Nanobody substitutions against the chaperone modulatory protein CbpM

The target was chaperone modulatory protein CbpM from Alphaproteobacteria.

Target sequence: MIISKVEFLVRSDLDQQTLDVWLAEEWLMPRLAADEPQFSEADLARAQLIHELKRDLGVNDEGVGVILGLLDQVHGLRRALADVLRTSRAHPASDDEADRS

Starting nanobody, numbered sequentially rather than by an antibody scheme: QVQLQESGGGTVQPGGSLKLSCSAAPEIASLLGNMGWFRQAPGQEREFVAGIRGVLGRTYYADSVKGRFTISRDNAMNAVYLQMNSVKAEDTAVYYCAASVDPLFSRRAKDYDYWGQGTQVTVSS

Modelled complex:
């Protein structure tokens, strides 16, 4: 579900200035429609993690970028492996690739 | 081949306690970012109960169970648990274990990649 910018700022505990910085740093990467960000629950979850890294663990800005990049790689690798395992189990009598749900 | 297996369901009196367990098959254990519990009562939609985020171990609860239920995770055992205390009649449901490869948390059932078959919890006098 798409969240308005006003709602996003409140729920993520961000001001406009900070949101602009996090978007420019690509710490947040919402979908764009007509070059406008469309925020989602996933963007809220990511913002929450960034706050925890900075506020609770004291991670500096360079460290936040590294951690988020590594987490994105872990997620992508996990997704790819999950897909391989699903396809291997459903080999060859199965349906098409099954990203349907 | 069962990827997530729940256990511990049963009948419990109002005000009582019950502990649910969920084990992840070894072949998927390293894939799991988030794990959690959903429940479904007859005629109702499946709803989020509790979750634990793989990154930093943050826990999340539906408002209806806060203060009564506790989720925990044992990474060595590839398991997640739901301790249910002070149970109420409205807690009666089939409880489903769920897991996602995403390191970020979600309350939405559609975001979860693996599901158990469910375990019945019945709260009755």
């Amino acid at each position: 579900m798409i969240i308005s910018k006003v709602e996003f700022l409140v729920r993520s505990d961000l001001d406009q200035q900070t949101l602009d910085v996090w978007l420019a740093e690509e710490w947040l990467m919402p979908r764009l429609a007509a070059d406008e960000p469309q925020f989602s629950e996933a963007d809220l979850a990511r913002a929450q993690l960034i706050h925890e890294l900075k506020r609770d663990l004291g991670v500096n800005d360079e460290g936040v970028g590294v951690i988020l990049g590594l987490l994105d790689q872990v997620h992508g690798l996990r997704r790819a492996l999950a897909d391989v395992l699903r396809t291997s189990r459903a080999h060859p009598a199965s349906d098409d690739e099954a990203d349907r749900s | 081949q069962v990827q997530l297996q729940e256990s511990g369901g049963g009948t419990v009196q109002p005000g009582g306690s019950l502990k649910l367990s969920c084990s992840a098959a070894p072949e998927i254990a390293s894939l799991l970012g988030n794990m959690g519990w959903f429940r479904q009562a007859p005629g109702q939609e499946r709803e989020f109960v509790a979750g634990i985020r793989g990154v930093l171990g943050r826990t999340y609860y539906a408002d209806s169970v806060k203060g009564r239920f506790t989720i925990s995770r044992d990474n060595a055992m590839n398991a997640v648990y739901l301790q249910m205390n002070s149970v109420k009649a409205e807690d009666t449901a089939v409880y489903y274990c769920a897991a996602s490869v995403d390191p970020l948390f979600s309350r939405r059932a559609k975001d979860y990649d693996y599901w158990g078959q469910g375990t019945q919890v019945t709260v009755s006098s």

Every structure and binding outcome here is a computational prediction, and none was measured in an experiment.

The first candidate was L31Y, in CDR1. The binder's Leu31 lay against target Arg78, Leu81 and Ala82, and made a backbone hydrogen bond to Arg78. The modelled interface deteriorated sharply. The tyrosine variant could not be placed reliably on the target, perhaps because a rigid, polar-tipped ring did not fit the helical surface that leucine covered. The starting sequence remained the working design.

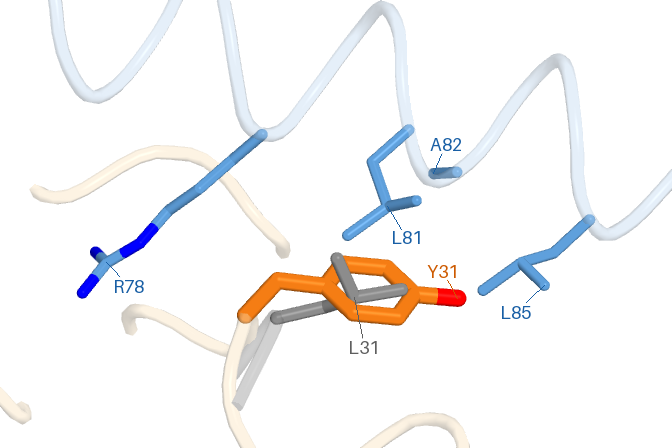
L31Y beside target Arg78, Leu81, Ala82 and Leu85, with the old side chain in gray, the new one in orange and target residues in blue. Dashes in these pictures mark polar contacts in a single prediction; the text goes by what most predictions agree on, which may be fewer bonds.

Y114E changed a CDR3 tyrosine that only grazed target Ala82. The substitution was predicted to impair binding and was dropped. Glu114 found no lasting partner, and hydrogen bonds were lost elsewhere, from the binder's Leu31 backbone to target Arg78 and from its Tyr60 to target Gln48. The tyrosine may have helped by supporting the binder's own loops.

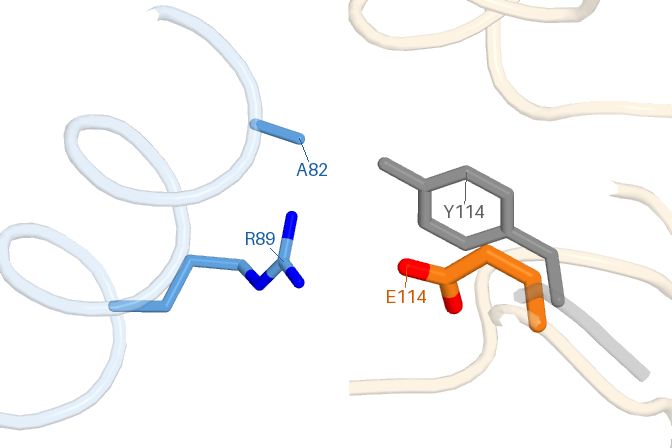
Y114E with target Ala82 and Arg89.

L31A shortened the leucine that covered target Arg78, Leu81 and Ala82. It was predicted to be severely damaging, and Leu31 stayed. No dependable binding arrangement emerged. With both a larger and a smaller residue faring badly, this patch seemed to need a nonpolar side chain of about leucine's size and shape.

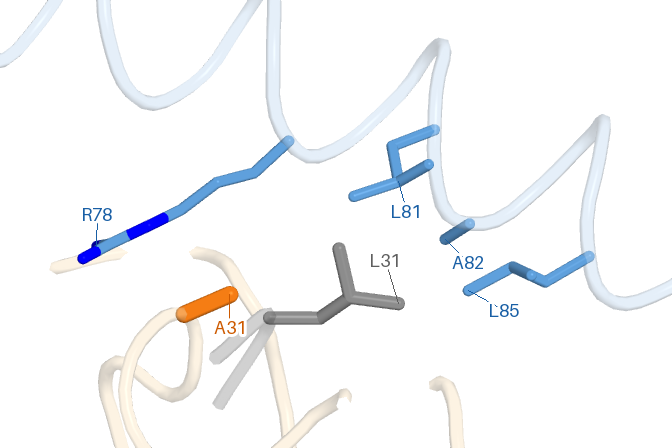
L31A with target Arg78, Leu81, Ala82 and Leu85.

In CDR3, L104V replaced a leucine resting against target Ala45, Arg46 and Leu49. The modelled interface deteriorated greatly, so the substitution was discarded. The position of the binder on the target became uncertain. Valine is also hydrophobic, but it is shorter and branches closer to the backbone, and probably could not reach as far into this patch.

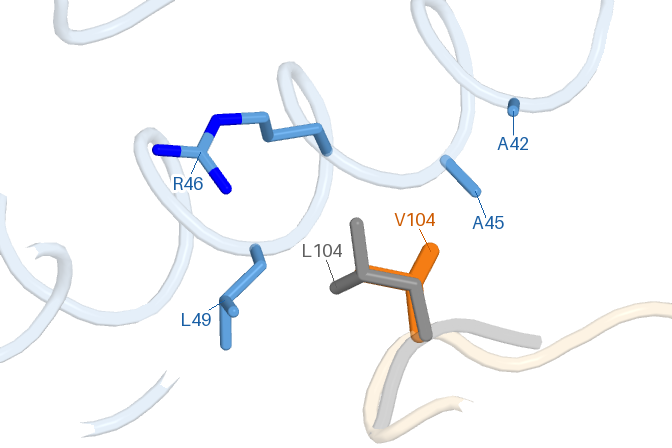
L104V with target Ala42, Ala45, Arg46 and Leu49.

R107Y altered a CDR3 arginine that had no consistent contact with the target. This was predicted to be advantageous, and the candidate became the working design. Tyr107 made no consistent contact either, so the contacts did not explain the gain. An effect on loop shape, or the removal of a positive charge, was possible.

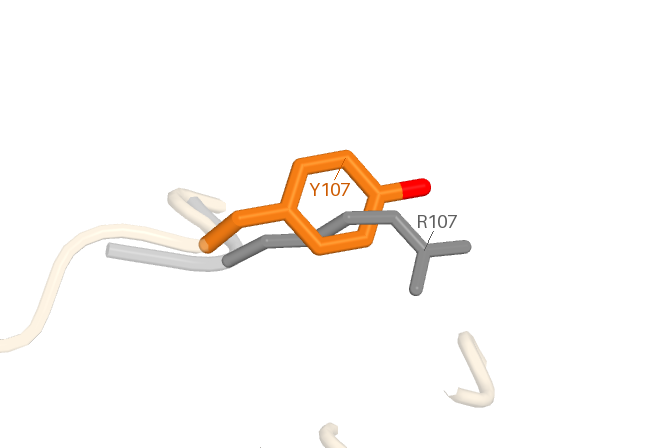
R107Y, with no target residue near enough to be drawn.

P103L was tried on that design. The binder's Pro103, in CDR3, sat against target Leu71 and His75. The modelled interface deteriorated, and proline was retained. Leucine touched the same residues, and the binder's Asp102 gained a salt bridge to target Arg79, but its Leu31 and Val101 lost their backbone hydrogen bond and their packing, respectively, with target Arg78. Leucine apparently shifted the loop without reaching any new partner of its own.

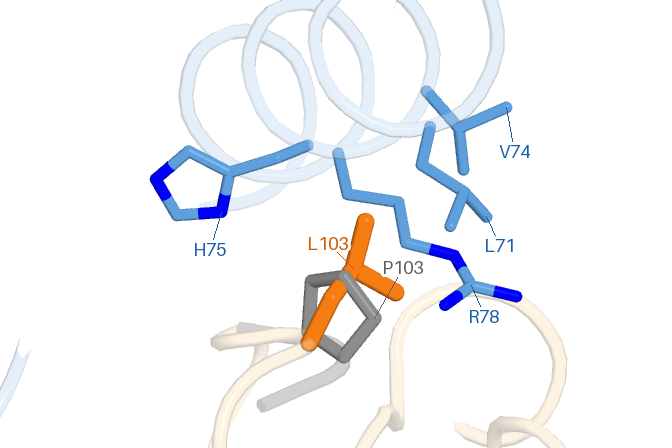
P103L with target Leu71, Val74, His75 and Arg78.

G33D added an acidic side chain in CDR1, where glycine had only brushed target Arg78. The substitution was predicted to improve binding and joined R107Y in the working design. Asp33 formed a salt bridge with Arg78. The likely benefit was a charge partner for an arginine that the binder already held through backbone hydrogen bonding and nonpolar contact.

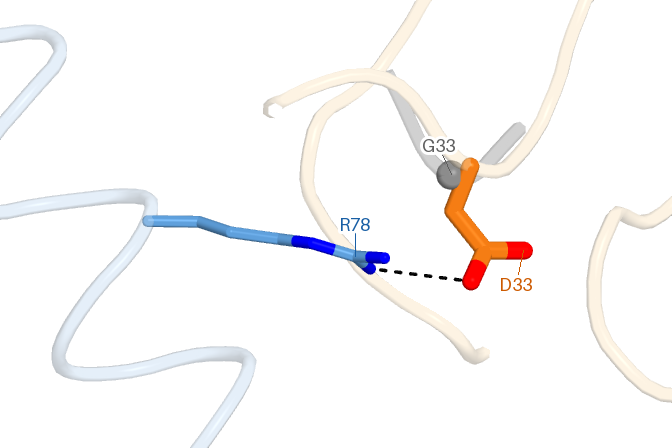
G33D with target Arg78.

D113Q neutralized the CDR3 aspartate that formed a salt bridge with target Arg79. It was predicted to be damaging and was not kept. Gln113 did not engage the target in any sustained way, and the binder's Val101 also lost contact with Arg79. The negative charge had probably held that arginine where the valine could lie against it.

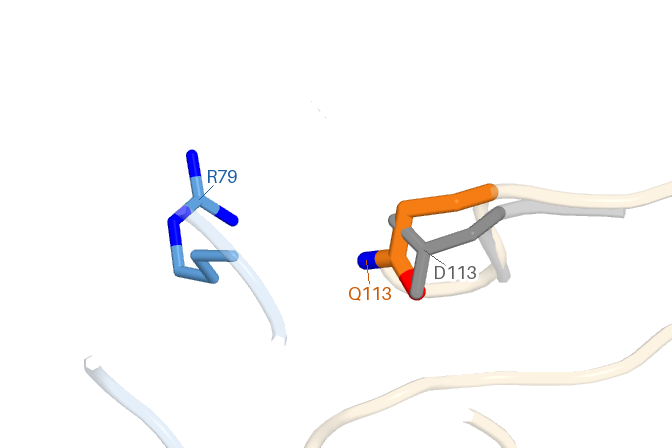
D113Q with target Arg79.

L104D put a charge in place of the CDR3 leucine, which in the working design contacted target Ala45 and Arg46. Predicted binding was heavily impaired, and the leucine stayed. The variant had no trustworthy placement on the target. Although an acid might seem to suit Arg46, the site more likely called for nonpolar bulk, which aspartate, being short and costly to strip of water, could not supply.

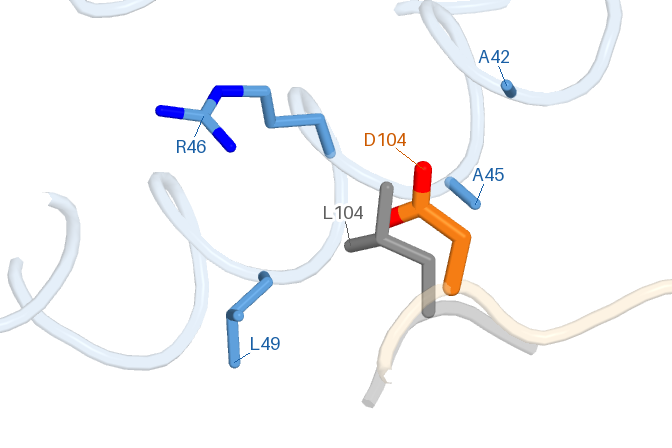
L104D, laid onto the earlier design's pose, with target Ala42, Ala45, Arg46 and Leu49.

V101Q replaced a CDR3 valine that lay against target Arg78 and Arg79 and hydrogen-bonded to Arg78 through its backbone. The modelled interface deteriorated markedly, and the candidate was set aside. Gln101 kept the Arg78 contacts and added a hydrogen bond to that residue's backbone, while the binder's Ser30 gained a backbone hydrogen bond to Arg78. However, position 101 no longer touched Arg79, and the binder's Arg58 and Tyr60 came away from target Gln48. The longer, polar side chain may have tilted the binder, at a cost the extra hydrogen bonds did not repay.

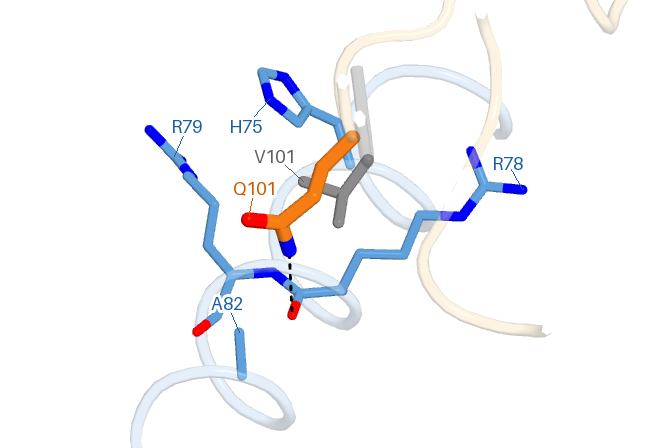
V101Q with target His75, Arg78, Arg79 and Ala82.

L104V was then revisited with R107Y+G33D in place, where the binder's Leu104 met target Ala45 and Arg46. It was again predicted to be strongly damaging, and the working design was unchanged. Val104 reached only Ala45, and the binder's Tyr60 lost its hold on target Gln48. The missing Arg46 contact supported the idea that valine was too short.

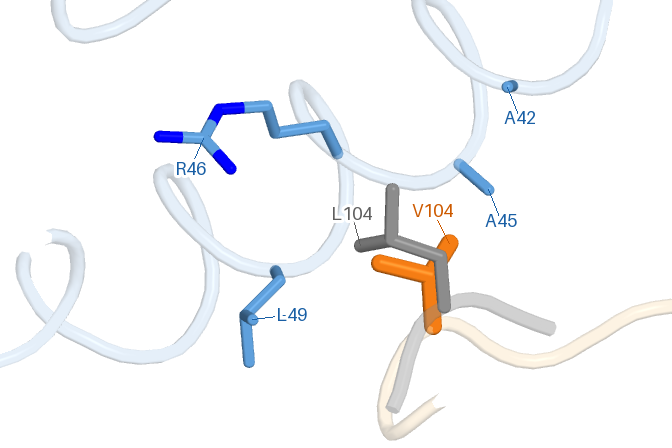
L104V in the R107Y+G33D design, with target Ala42, Ala45, Arg46 and Leu49.

P103Y introduced an aromatic ring where the CDR3 proline met target Leu71 and His75. The modelled interface improved, making R107Y+G33D+P103Y the working design. Tyr103 kept those contacts, extended to target Leu49 and Asp72, and hydrogen-bonded to target Arg46 and Asp72. The site seemed to suit a ring that could cover its nonpolar part and carry a hydroxyl to the charged residues beyond, which leucine could not do. The gain came even though the binder's Tyr60 separated from target Gln48, suggesting that this contact was dispensable.

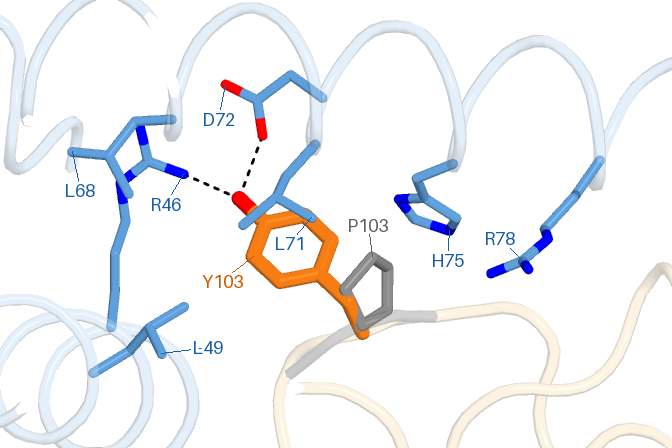
P103Y with target Arg46, Leu49, Leu68, Leu71, Asp72, His75 and Arg78.

D102E lengthened the neighboring CDR3 aspartate, which rested against target His75. Despite the conserved charge, it was predicted to impair binding severely and was rejected. Glu102 stayed against His75 and hydrogen-bonded to it, but the binder's Leu31 lost its backbone hydrogen bond to target Arg78. The extra carbon may have disturbed how the loops sat, though the contacts did not fully account for so large an effect.

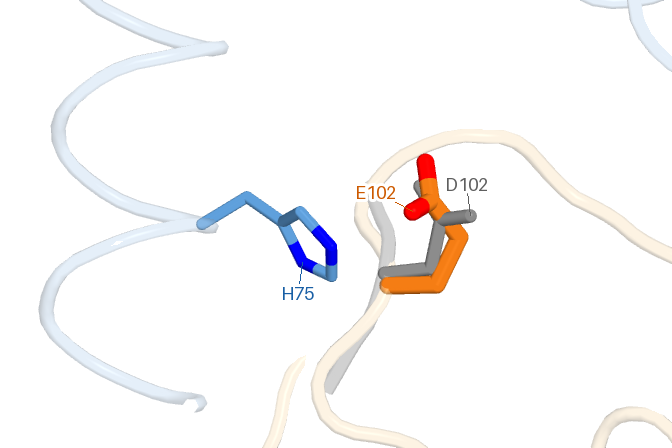
D102E with target His75.

R108Q removed the charge from a CDR3 arginine that touched target Met1. The substitution was predicted to be tolerated but offered no clear gain, so arginine stayed. Gln108 left Met1 and made only glancing contact with target Glu41, implying that the Met1 contact contributed little.

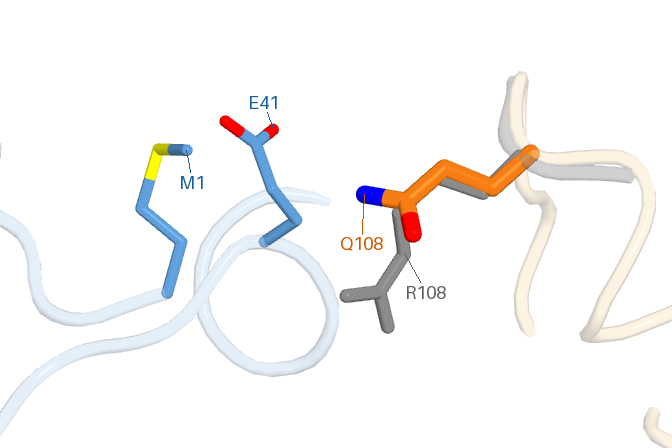
R108Q with target Met1 and Glu41.

R108Y placed a ring at the same position, again replacing the arginine beside target Met1. The modelled interface was about as good as before, and the working design stood. Tyr108 lay against target Glu41 and hydrogen-bonded to it. Since arginine, glutamine and tyrosine fared alike, this position was probably peripheral to binding.

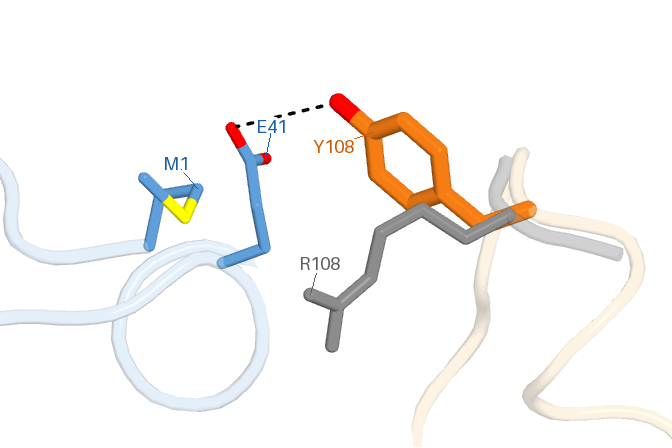
R108Y with target Met1 and Glu41.

Y103R exchanged the CDR3 tyrosine that hydrogen-bonded to target Arg46 and Asp72 and lay against Leu49, Leu71, Asp72 and His75. The prediction was for a large loss of binding, and Tyr103 was kept. The arginine variant settled into no credible position. It could in principle have paired with Asp72, but it probably covered the leucines poorly and brought a like charge close to Arg46.

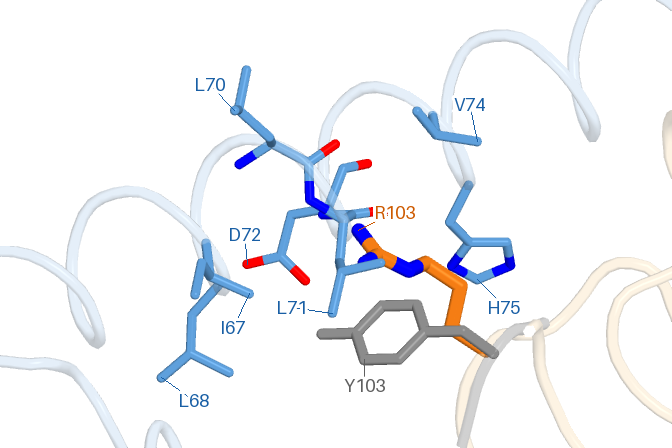
Y103R, laid onto the earlier design's pose, with target Ile67, Leu68, Leu70, Leu71, Asp72, Val74 and His75.

S30G removed the side chain of a CDR1 serine whose backbone hydrogen-bonded to target Arg78. Predicted binding was essentially unchanged, and serine was retained. Gly30 made the same bond, as might be expected for an interaction that did not use the side chain.

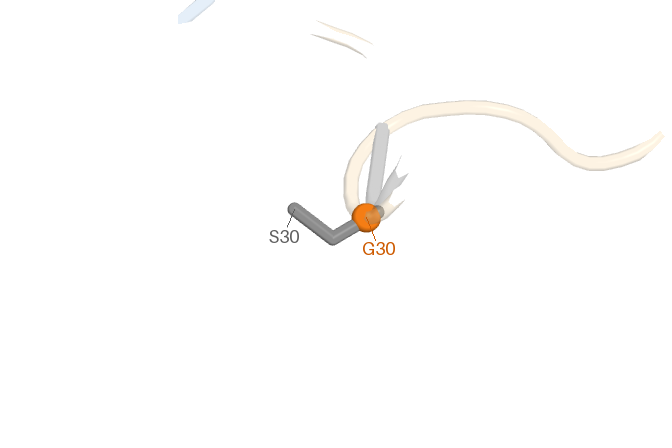
S30G, with no target residue near enough to be drawn.

V55I enlarged a CDR2 valine that only skimmed target Leu49 and Leu71. It was predicted to be tolerated, with no clear advantage, and was not carried forward. Ile55 made fuller contact with both leucines. The binder's Tyr103 already touched them, which may be why the added carbon brought so little.

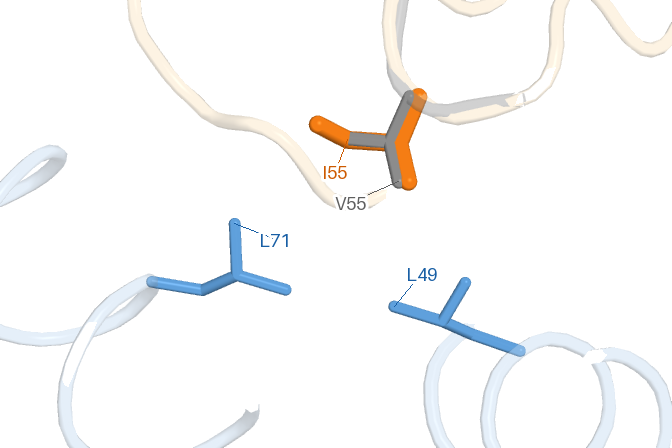
V55I with target Leu49 and Leu71.

The best design overall was G33D+P103Y+R107Y. Its interface was modelled with confidence, and it was predicted to bind far better than the starting nanobody.

Final sequence: QVQLQESGGGTVQPGGSLKLSCSAAPEIASLLDNMGWFRQAPGQEREFVAGIRGVLGRTYYADSVKGRFTISRDNAMNAVYLQMNSVKAEDTAVYYCAASVDYLFSYRAKDYDYWGQGTQVTVSS

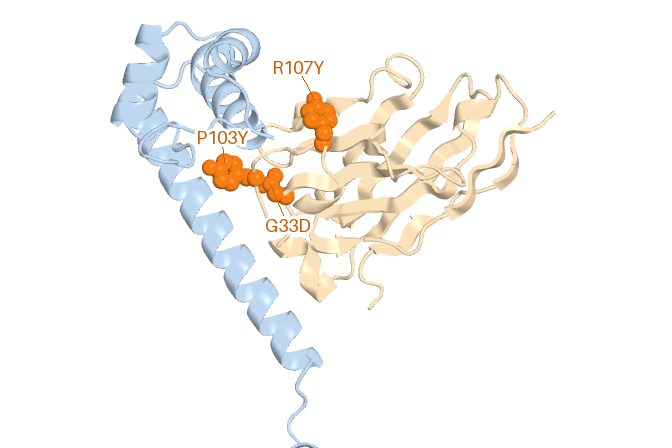
The whole final complex, with the target in pale blue, the binder in pale orange and side chains that differ from the start as orange spheres.

The predictions favor a binder that combines well-fitted nonpolar contacts on CbpM's helices with acidic partners for its arginines. They favor leucine at binder position 31, against target Arg78, Leu81 and Ala82, and at 104, against target Ala45 and Arg46. Position 103 does best with tyrosine, which spans target Leu49, Leu71 and His75 and hydrogen-bonds to Arg46 and Asp72. Aspartates at binder positions 33 and 113 pair with target Arg78 and Arg79, respectively, while the compact Val101 and Asp102 suit target Arg79 and His75. Tyrosines at binder positions 107 and 114 are also favored, for reasons that direct contacts do not show.

The final model also has salt bridges from binder Arg53 and Arg58 to target Glu52 and from binder Glu27 to target Arg89, with binder Leu56 against target Leu57, but these positions were never varied. Binder positions 30, 55 and 108 accepted the alternatives tried. The predictions argue against resizing the leucines at 31 and 104, placing aspartate at 104 or arginine at 103, lengthening 101 or 102, and neutralizing 113. An added hydrogen bond was no guarantee of better predicted binding, especially when contacts elsewhere were lost.